# Substitutions in a minibinder against bacterial ribonuclease H

The target was bacterial ribonuclease H.

Target sequence: MPDLFAYTDGACSGNPGPGGWGCLLVARNGDAVVKEKELKGGLAKTTNNQMELMAAISALESLSGRSTITIVTDSSYVKDGITSWIHGWKKRGWKTAAKKPVKNEDLWKRLDAATQAHDVRWEWVKGHAGHPENERADELARAGMAPFKP

Starting minibinder sequence: DEDDDEEDDGDGGVRRRVRRLLRRLSNAFLAFLIDDDESAFDEFDKTLRKFLKLYRKYSKDGKLRKELNRARRLVEQMQAAVDDARRRAAQ

Predicted complex (target, then binder):
């Protein structure tokens, strides 16, 4: 079985403002890359956190069958939500402890459903210039944003 | 011929064929999984039949048995995932 990775990133010009998301899907047999696919998209009015969520969502939703996949992100927002906050949100019916709606609730529900459709592993990385796959995901996010900039 | 390093133990031709068939199966699986290419089902089924024929012929060979059984387990994993994908495509 090939090992599958999704390198994801979000970008936003303003917050809120035009934004984009990008994903590089890579399948490897050992060290050898056997397939790549690039995904991107954007919105005229969005936030960086929404685009980070959309990158992960879009990567998972693009797969036509249940897979084992590692999602690579530099977003602490996505990491903290998936590893910690989401448990409480689901117990409270998607309300905060103060009984207010969870910010970005629809995107979080969509990501949660997408992660249940697959065997998802998360890898958090610091943003660093030199890792080619992360740089490519950043380029895709900016390319996805470009049509929505004035 | 153009590739001699697979022939040292007399079973190299079969191992080469197994690797080629596994590569073809993986490529067809990825074409459907990632590119949503439903034409890949026919390639997968055709290649699966070739693999099973080779497996039946050589699986009891003592030098090949372990490798063919490992290859069979990988093929079964791909087949299960393809079956799941077919159910989605038929909706």
């Amino acid at each position: 079985m090939p090992d599958l990775f999704a390198y994801t990133d979000g970008a936003c010009s303003g917050n809120p403002g035009p934004g984009g998301w990008g994903c590089l899907l890579v399948a490897r047999n050992g060290d050898a890359v056997v397939k790549e696919k690039e995904l991107k998209g954007g919105l005229a009015k969005t936030t960086n956190n929404q685009m980070e969520l959309m990158a992960a969502i879009s990567a998972l939703e693009s797969l036509s069958g249940r897979s084992t996949i590692t999602i690579v992100t530099d977003s602490s927002y996505v990491k903290d939500g998936i590893t910690s906050w989401i448990h409480g949100w689901k117990k409270r019916g998607w309300k905060t402890a103060a009984k207010k709606p969870v910010k970005n609730e629809d995107l979080w529900k969509r990501l949660d459903a997408a992660t249940q459709a697959h065997d998802v592993r998360w890898e958090w990385v610091k943003g660093h210039a030199g890792h080619p796959e992360n740089e490519r995901a950043d380029e895709l996010a900016r390319a996805g944003m470009a049509p929505f900039k004035p | 011929d153009e590739d001699d390093d697979e022939e040292d133990d007399g079973d190299g031709g079969v191992r080469r064929r197994v690797r080629r068939l596994l590569r073809r199966l993986s490529n067809a699986f990825l074409a459907f999984l990632i590119d949503d290419d439903e034409s890949a089902f026919d390639e997968f089924d055709k290649t699966l039949r070739k693999f099973l024929k080779l497996y039946r012929k050589y699986s009891k060979d003592g030098k090949l048995r372990k490798e063919l059984n490992r290859a069979r387990r990988l093929v079964e994993q791909m087949q299960a995932a393809v079956d799941d994908a077919r159910r989605r495509a038929a909706q």

All the structures and binding outcomes here were computed, with no experimental measurement behind them.

## Round 1: L30Y and L33Y

L30Y and L33Y together lowered predicted affinity, so the starting design remained the running best. In the binder's first helix, Leu30 had rested against target Pro2, Ala27 and Lys35, while Leu33 had touched Leu63, Gly65 and Ser67 and shared a main-chain hydrogen bond with Ser64. The variant could not be placed reliably on the target. Tyrosine's larger, more polar side chain may have fitted badly at either position or both.

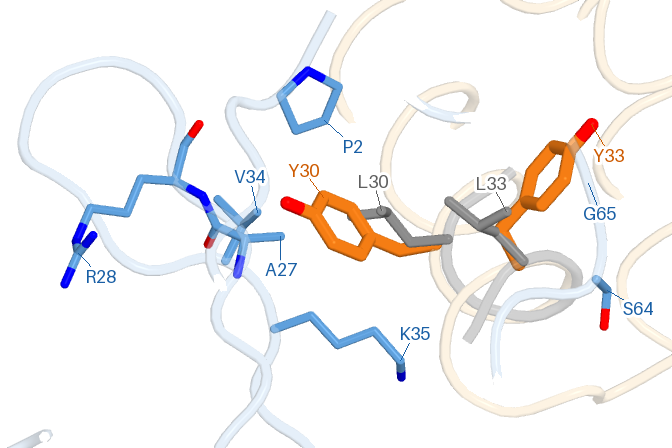
L30Y and L33Y overlaid on the earlier design's pose, with old side chains in gray, new ones in orange and target residues, including Pro2, Ala27, Lys35 and Ser64, in blue. Each close-up shows one of several predicted models, with close polar atoms joined by dashes; only those that persist from model to model count as bonds in the text.

## Round 2: F32L

F32L gave a better predicted binder, which became the running best. Phe32, in helix 1, had leaned on target Ser64 and hydrogen-bonded to it through the binder's backbone. Leucine kept only the bond. Elsewhere, binder Phe29 reached target Pro2, binder Ala85 met Ser64, and binder Asp84 bonded to the Arg66 backbone, although binder Leu33 let go of Leu63. The smaller side chain perhaps allowed helix 3 to settle closer.

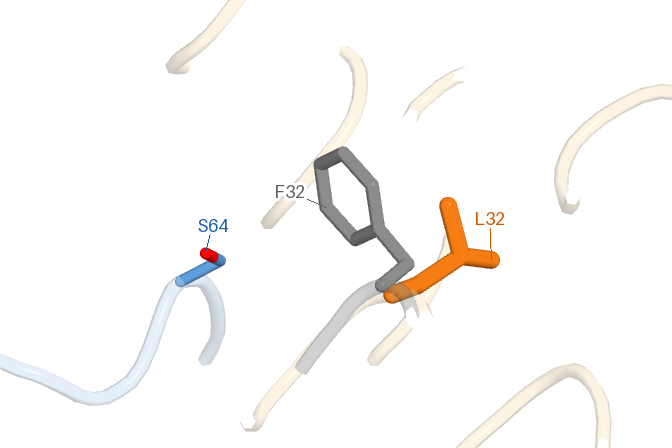
F32L beside target Ser64.

## Round 3: I34V

Predicted affinity was far lower with I34V, and it was dropped. Ile34, near the end of helix 1, had lain against target Lys35 and Lys37, its backbone hydrogen-bonded to the latter. Valine left no dependable binding pose. Since it is only one carbon smaller, the position probably needed enough nonpolar bulk to cover the hydrocarbon stems of those lysines.

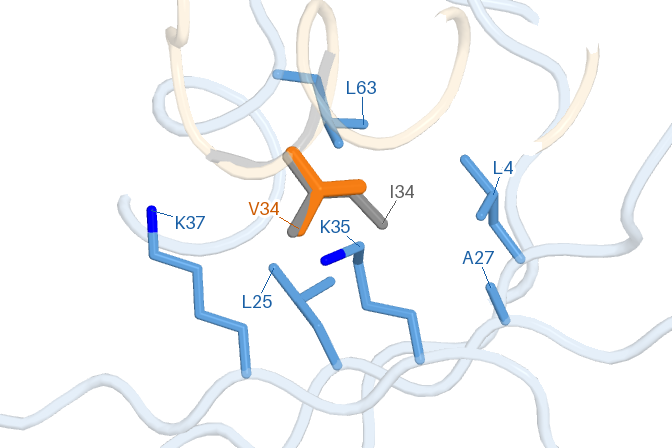
I34V among target Leu4, Leu25, Ala27, Lys35, Lys37 and Leu63.

## Round 4: F29W and R88K

F29W with R88K raised predicted affinity, and both were carried forward. In helix 1, Trp29 kept phenylalanine's contacts with target Met1 and Pro2 and extended to Leu4. In helix 3, Lys88 lay against target Ser64, whereas arginine had touched Gly65. Binder Leu33 and Met78 picked up target Leu63 and Met1 respectively, while binder Leu32 lost its bond to Ser64. The broader indole ring plausibly suited this nonpolar patch, but neither substitution was tested alone.

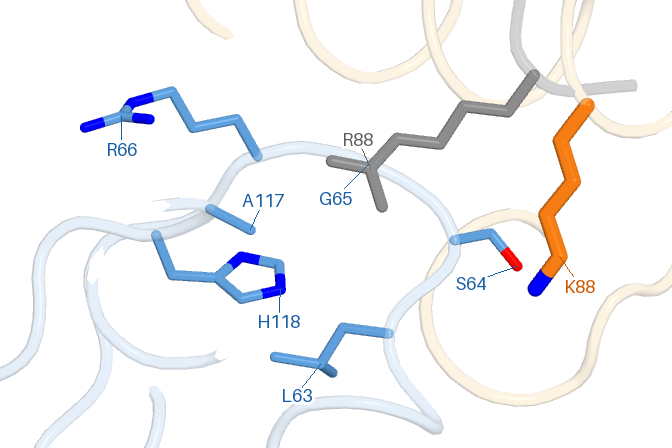
R88K near target Leu63, Ser64, Gly65 and Arg66.

## Round 5: L54H, D61N and D84Y

The combination of L54H, D61N and D84Y was a much poorer predicted binder and was not kept. Binder Leu54, in helix 2, and Asp61, in a loop, had made no lasting contact with the target. Asp84, in helix 3, had touched target Gly65 and bonded to the Arg66 backbone. No trustworthy complex emerged for the variant. Tyrosine may have broken that bond, or histidine may have disturbed the binder's own fold.

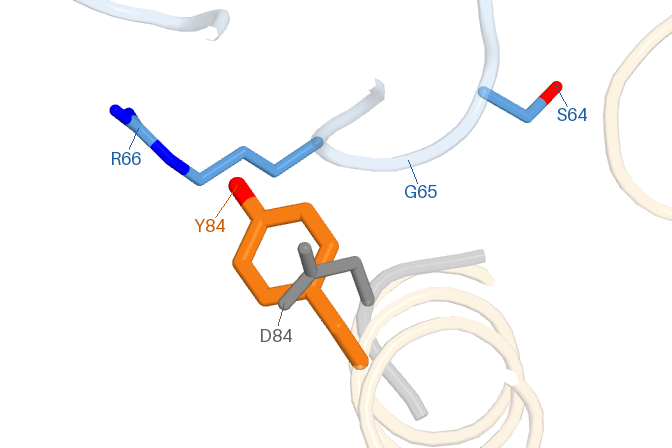
D84Y with target Ser64, Gly65 and Arg66.

## Round 6: L74M and D84L

L74M plus D84L sent predicted affinity far lower, leaving the running best unchanged. Both sat in helix 3, where Leu74 had only grazed target Met1 and Asp84 had contacted Gly65 and Arg66. The variant's placement was too uncertain to read contacts from. A leucine side chain cannot replace aspartate's hydrogen bond to the Arg66 backbone, which offered one explanation, though methionine could also have contributed.

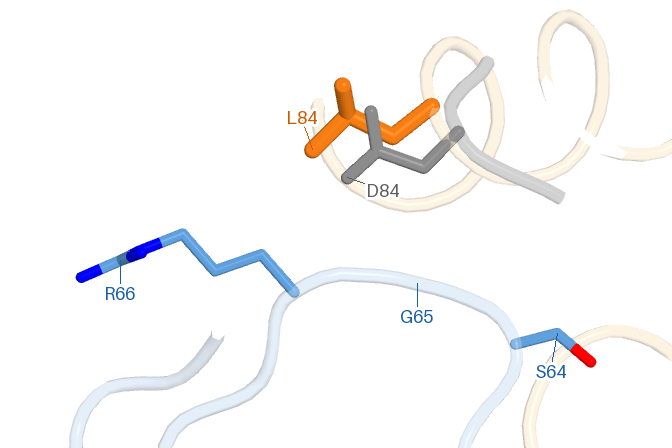
D84L next to target Ser64, Gly65 and Arg66.

## Round 7: Q77W, A81E and A85S

Q77W, A81E and A85S produced a far poorer predicted binder and were discarded. Along helix 3, Gln77 had rested on target Met1, Ala81 had brushed Gly65 and Arg66, and Ala85 had sat against Ser64. The new sequence had no convincing docked position. Glutamate might have crowded the target loop where alanine had fitted, but its effect could not be separated from the others.

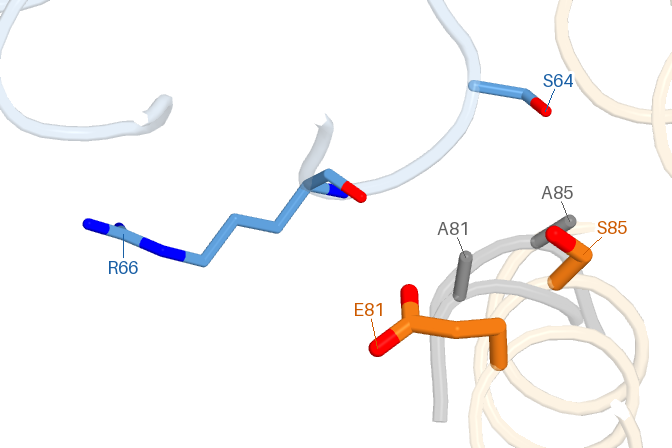
A81E and A85S with target Ser64 and Arg66.

## Round 8: L74D

With L74D alone, predicted affinity was much higher, making this the running best. Leucine at this helix 3 position had hardly reached target Met1, whereas aspartate settled against it. No new hydrogen bond or salt bridge appeared, so the contacts did not explain a gain of this size.

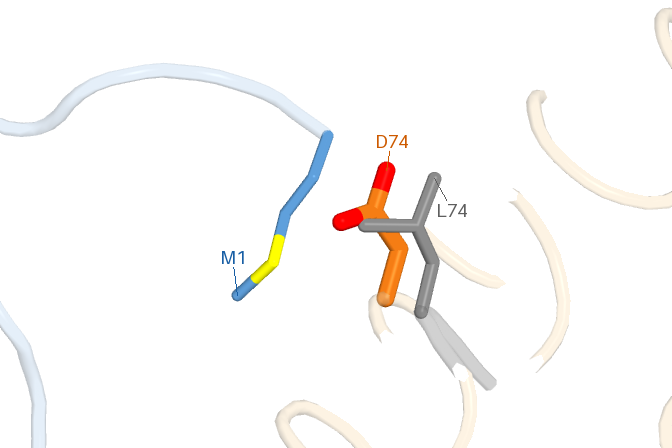
L74D beside target Met1.

## Round 9: I34F, D36G and A85I

I34F, D36G and A85I made a better predicted binder, and all were retained. Phe34 preserved isoleucine's interactions with target Lys35 and Lys37 and added Leu4, Leu25, Val26, Ala27 and Leu63. The ring appeared to fill a hydrophobic patch formed mostly by the target's strands, consistent with the poor showing of the smaller valine, although no variant isolated its contribution.

In the binder's adjoining loop, Gly36 gave up aspartate's hydrogen bond to target Ser64. Ile85, in helix 3, still touched that serine but lacked the main-chain bond that Ala85 had by then formed. Meanwhile, the backbones of binder Leu32 and Leu33 gained bonds to Ser64. Some packing was lost, between binder Leu33, Asp74 and Ala81 and target Ser64, Met1 and Gly65 respectively.

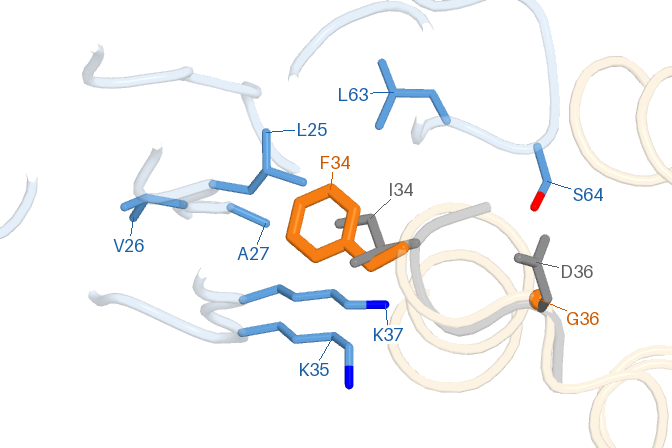
I34F and D36G with target Leu25, Val26, Ala27, Lys35, Lys37, Leu63 and Ser64.

## Round 10: A31Q

A31Q left predicted affinity about the same and was not adopted. Alanine and glutamine at this helix 1 position both merely skimmed target Lys35. The longer polar side chain found no new partner, suggesting that the position lay at the margin of the interface.

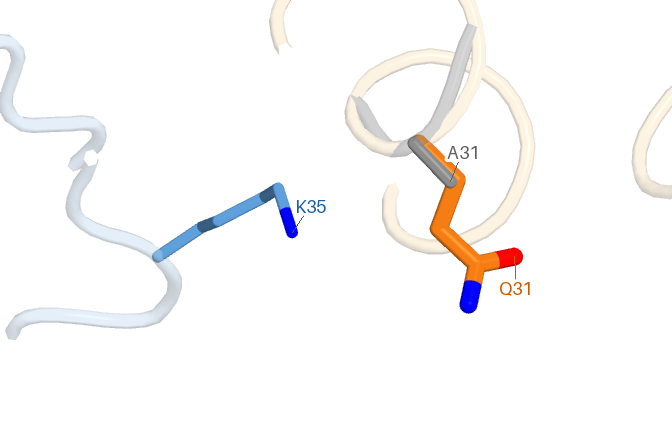
A31Q near target Lys35.

## Round 11: Q77R

Predicted affinity hardly moved with Q77R, so the running best kept Gln77. Both side chains lay against target Met1 from helix 3. Their hydrocarbon portions could presumably do the same job, and arginine's charge formed no salt bridge with the target.

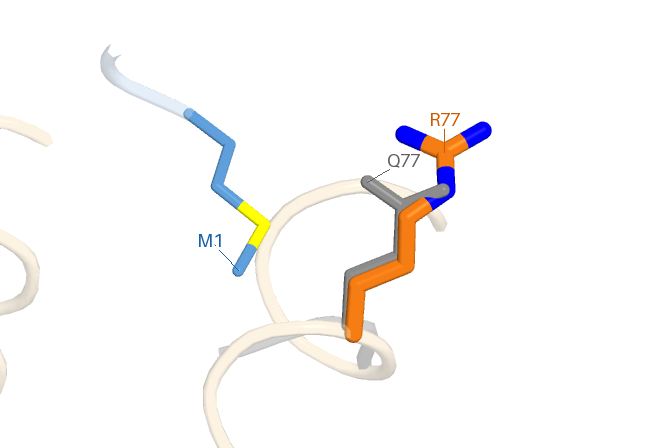
Q77R alongside target Met1.

## Round 12: D35H, Q77M and I85R

The variant carrying D35H, Q77M and I85R had much lower predicted affinity and was set aside. Asp35, at the end of helix 1, had formed salt bridges with target Lys35 and Lys37, while histidine only rested against Lys37. Binder Met77 and Arg85 maintained the contacts with target Met1 and Ser64, and binder Leu30 and Phe34 added Pro2 and Glu36 respectively. Losing the charge pairing seemed the likeliest cost, though the other substitutions could not be cleared.

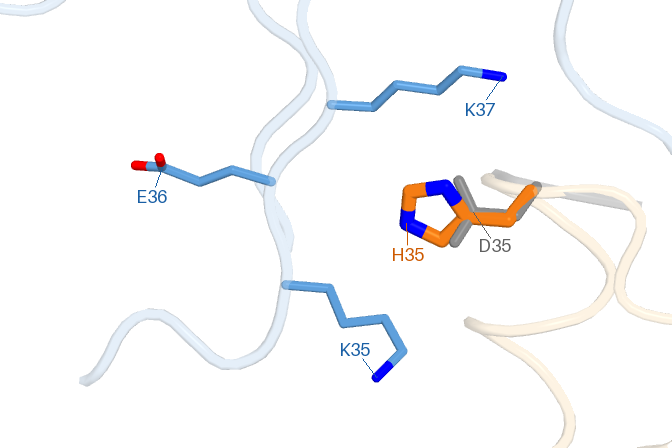
D35H with target Lys35, Glu36 and Lys37.

## Round 13: L33Q and D84K

Pairing L33Q with D84K gave a far poorer predicted binder, and neither was kept. Gln33 retained leucine's contacts and added hydrogen bonds to target Ser67 and the Gly65 backbone, while binder Leu30 reached target Pro2. Lys84, however, lost the bond to the Arg66 backbone and found no stable partner.

Lysine may have been repelled by that arginine, or burying glutamine's amide may have cost more than its bonds returned. A polar group gives up its bonds to water on entering an interface, so added hydrogen bonds need not mean a net gain.

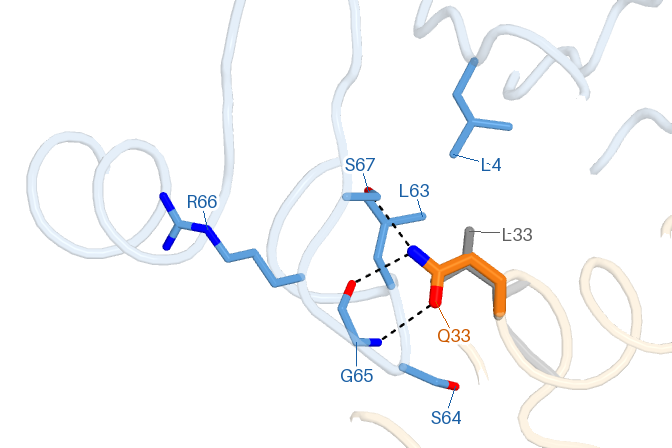
L33Q among target Leu4, Leu63, Ser64, Gly65, Arg66 and Ser67.

## Round 14: D74V

D74V was about as good a predicted binder as the running best, and Asp74 stayed. By this stage aspartate only brushed target Met1, and valine's firmer contact with it brought no clear benefit. Negative charge therefore seemed unnecessary here. Aspartate's earlier advantage may have come from removing leucine, although that comparison was made in a different background.

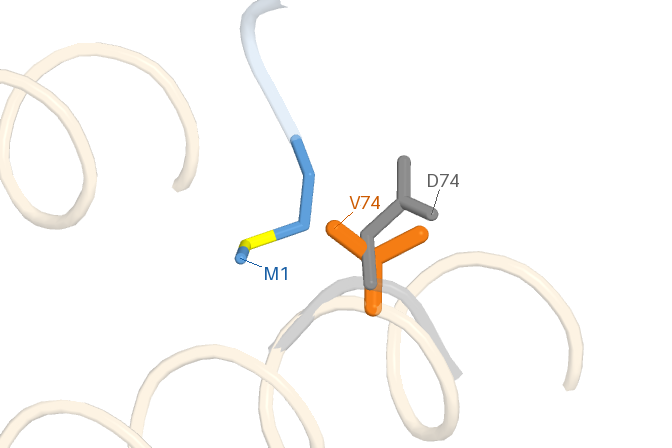
D74V next to target Met1.

## Round 15: D84N

After D84N, predicted affinity was essentially unchanged, and the running best kept Asp84. Asparagine made the same hydrogen bond to the backbone of target Arg66. This suggested that a short side chain able to form that bond mattered more than its charge.

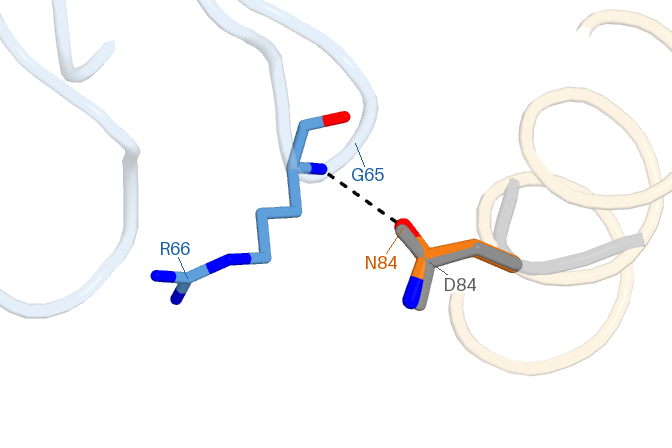
D84N with target Gly65 and Arg66.

## The overall best design

The best design came from round 9 and carried F29W, F32L, I34F, D36G, L74D, A85I and R88K. Its predicted affinity was far higher than that of the start, and its interface was modelled with confidence.

Final sequence: DEDDDEEDDGDGGVRRRVRRLLRRLSNAWLALLFDGDESAFDEFDKTLRKFLKLYRKYSKDGKLRKELNRARRDVEQMQAAVDDIRRKAAQ

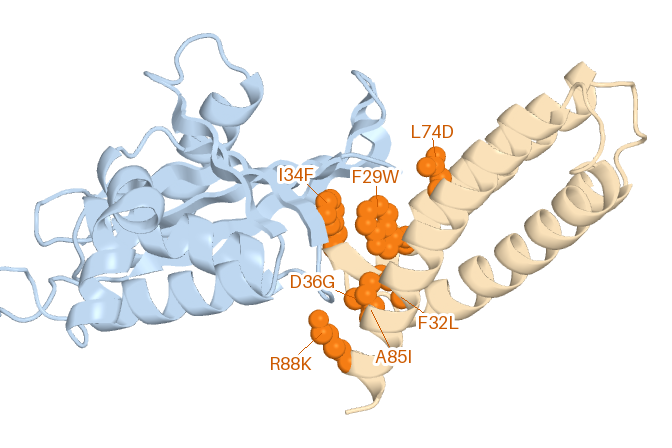
The whole final complex, with the target in pale blue, the binder in pale orange and side chains that differ from the start as orange spheres.

## What this target wanted from a binder

The predictions favored a hydrophobic face on binder helix 1. Trp29 covered target Met1, Pro2 and Leu4, and Phe34 spread across the patch around Leu25 and Ala27, though each ring arrived alongside other substitutions. Leucine suited binder positions 30, 32 and 33, with backbone bonds from the last two holding target Ser64. Next to this face, an acidic residue at binder position 35 paired with target Lys35 and Lys37.

On helix 3, the predictions favored a short hydrogen-bonding residue, aspartate or asparagine, at position 84 for the target's Arg66 backbone, and accommodated isoleucine at 85 against Ser64. Aspartate did much better than leucine at binder position 74, and valine later matched it. Positions 31 and 77 tolerated glutamine and arginine respectively.

The clearest thing to avoid was shrinking binder residue 34. The predictions also disfavored variants with tyrosines at 30 and 33, glutamine at 33, histidine at 35, glutamate at 81, or tyrosine, leucine or lysine at 84, although each of these was seen only in combination with other changes.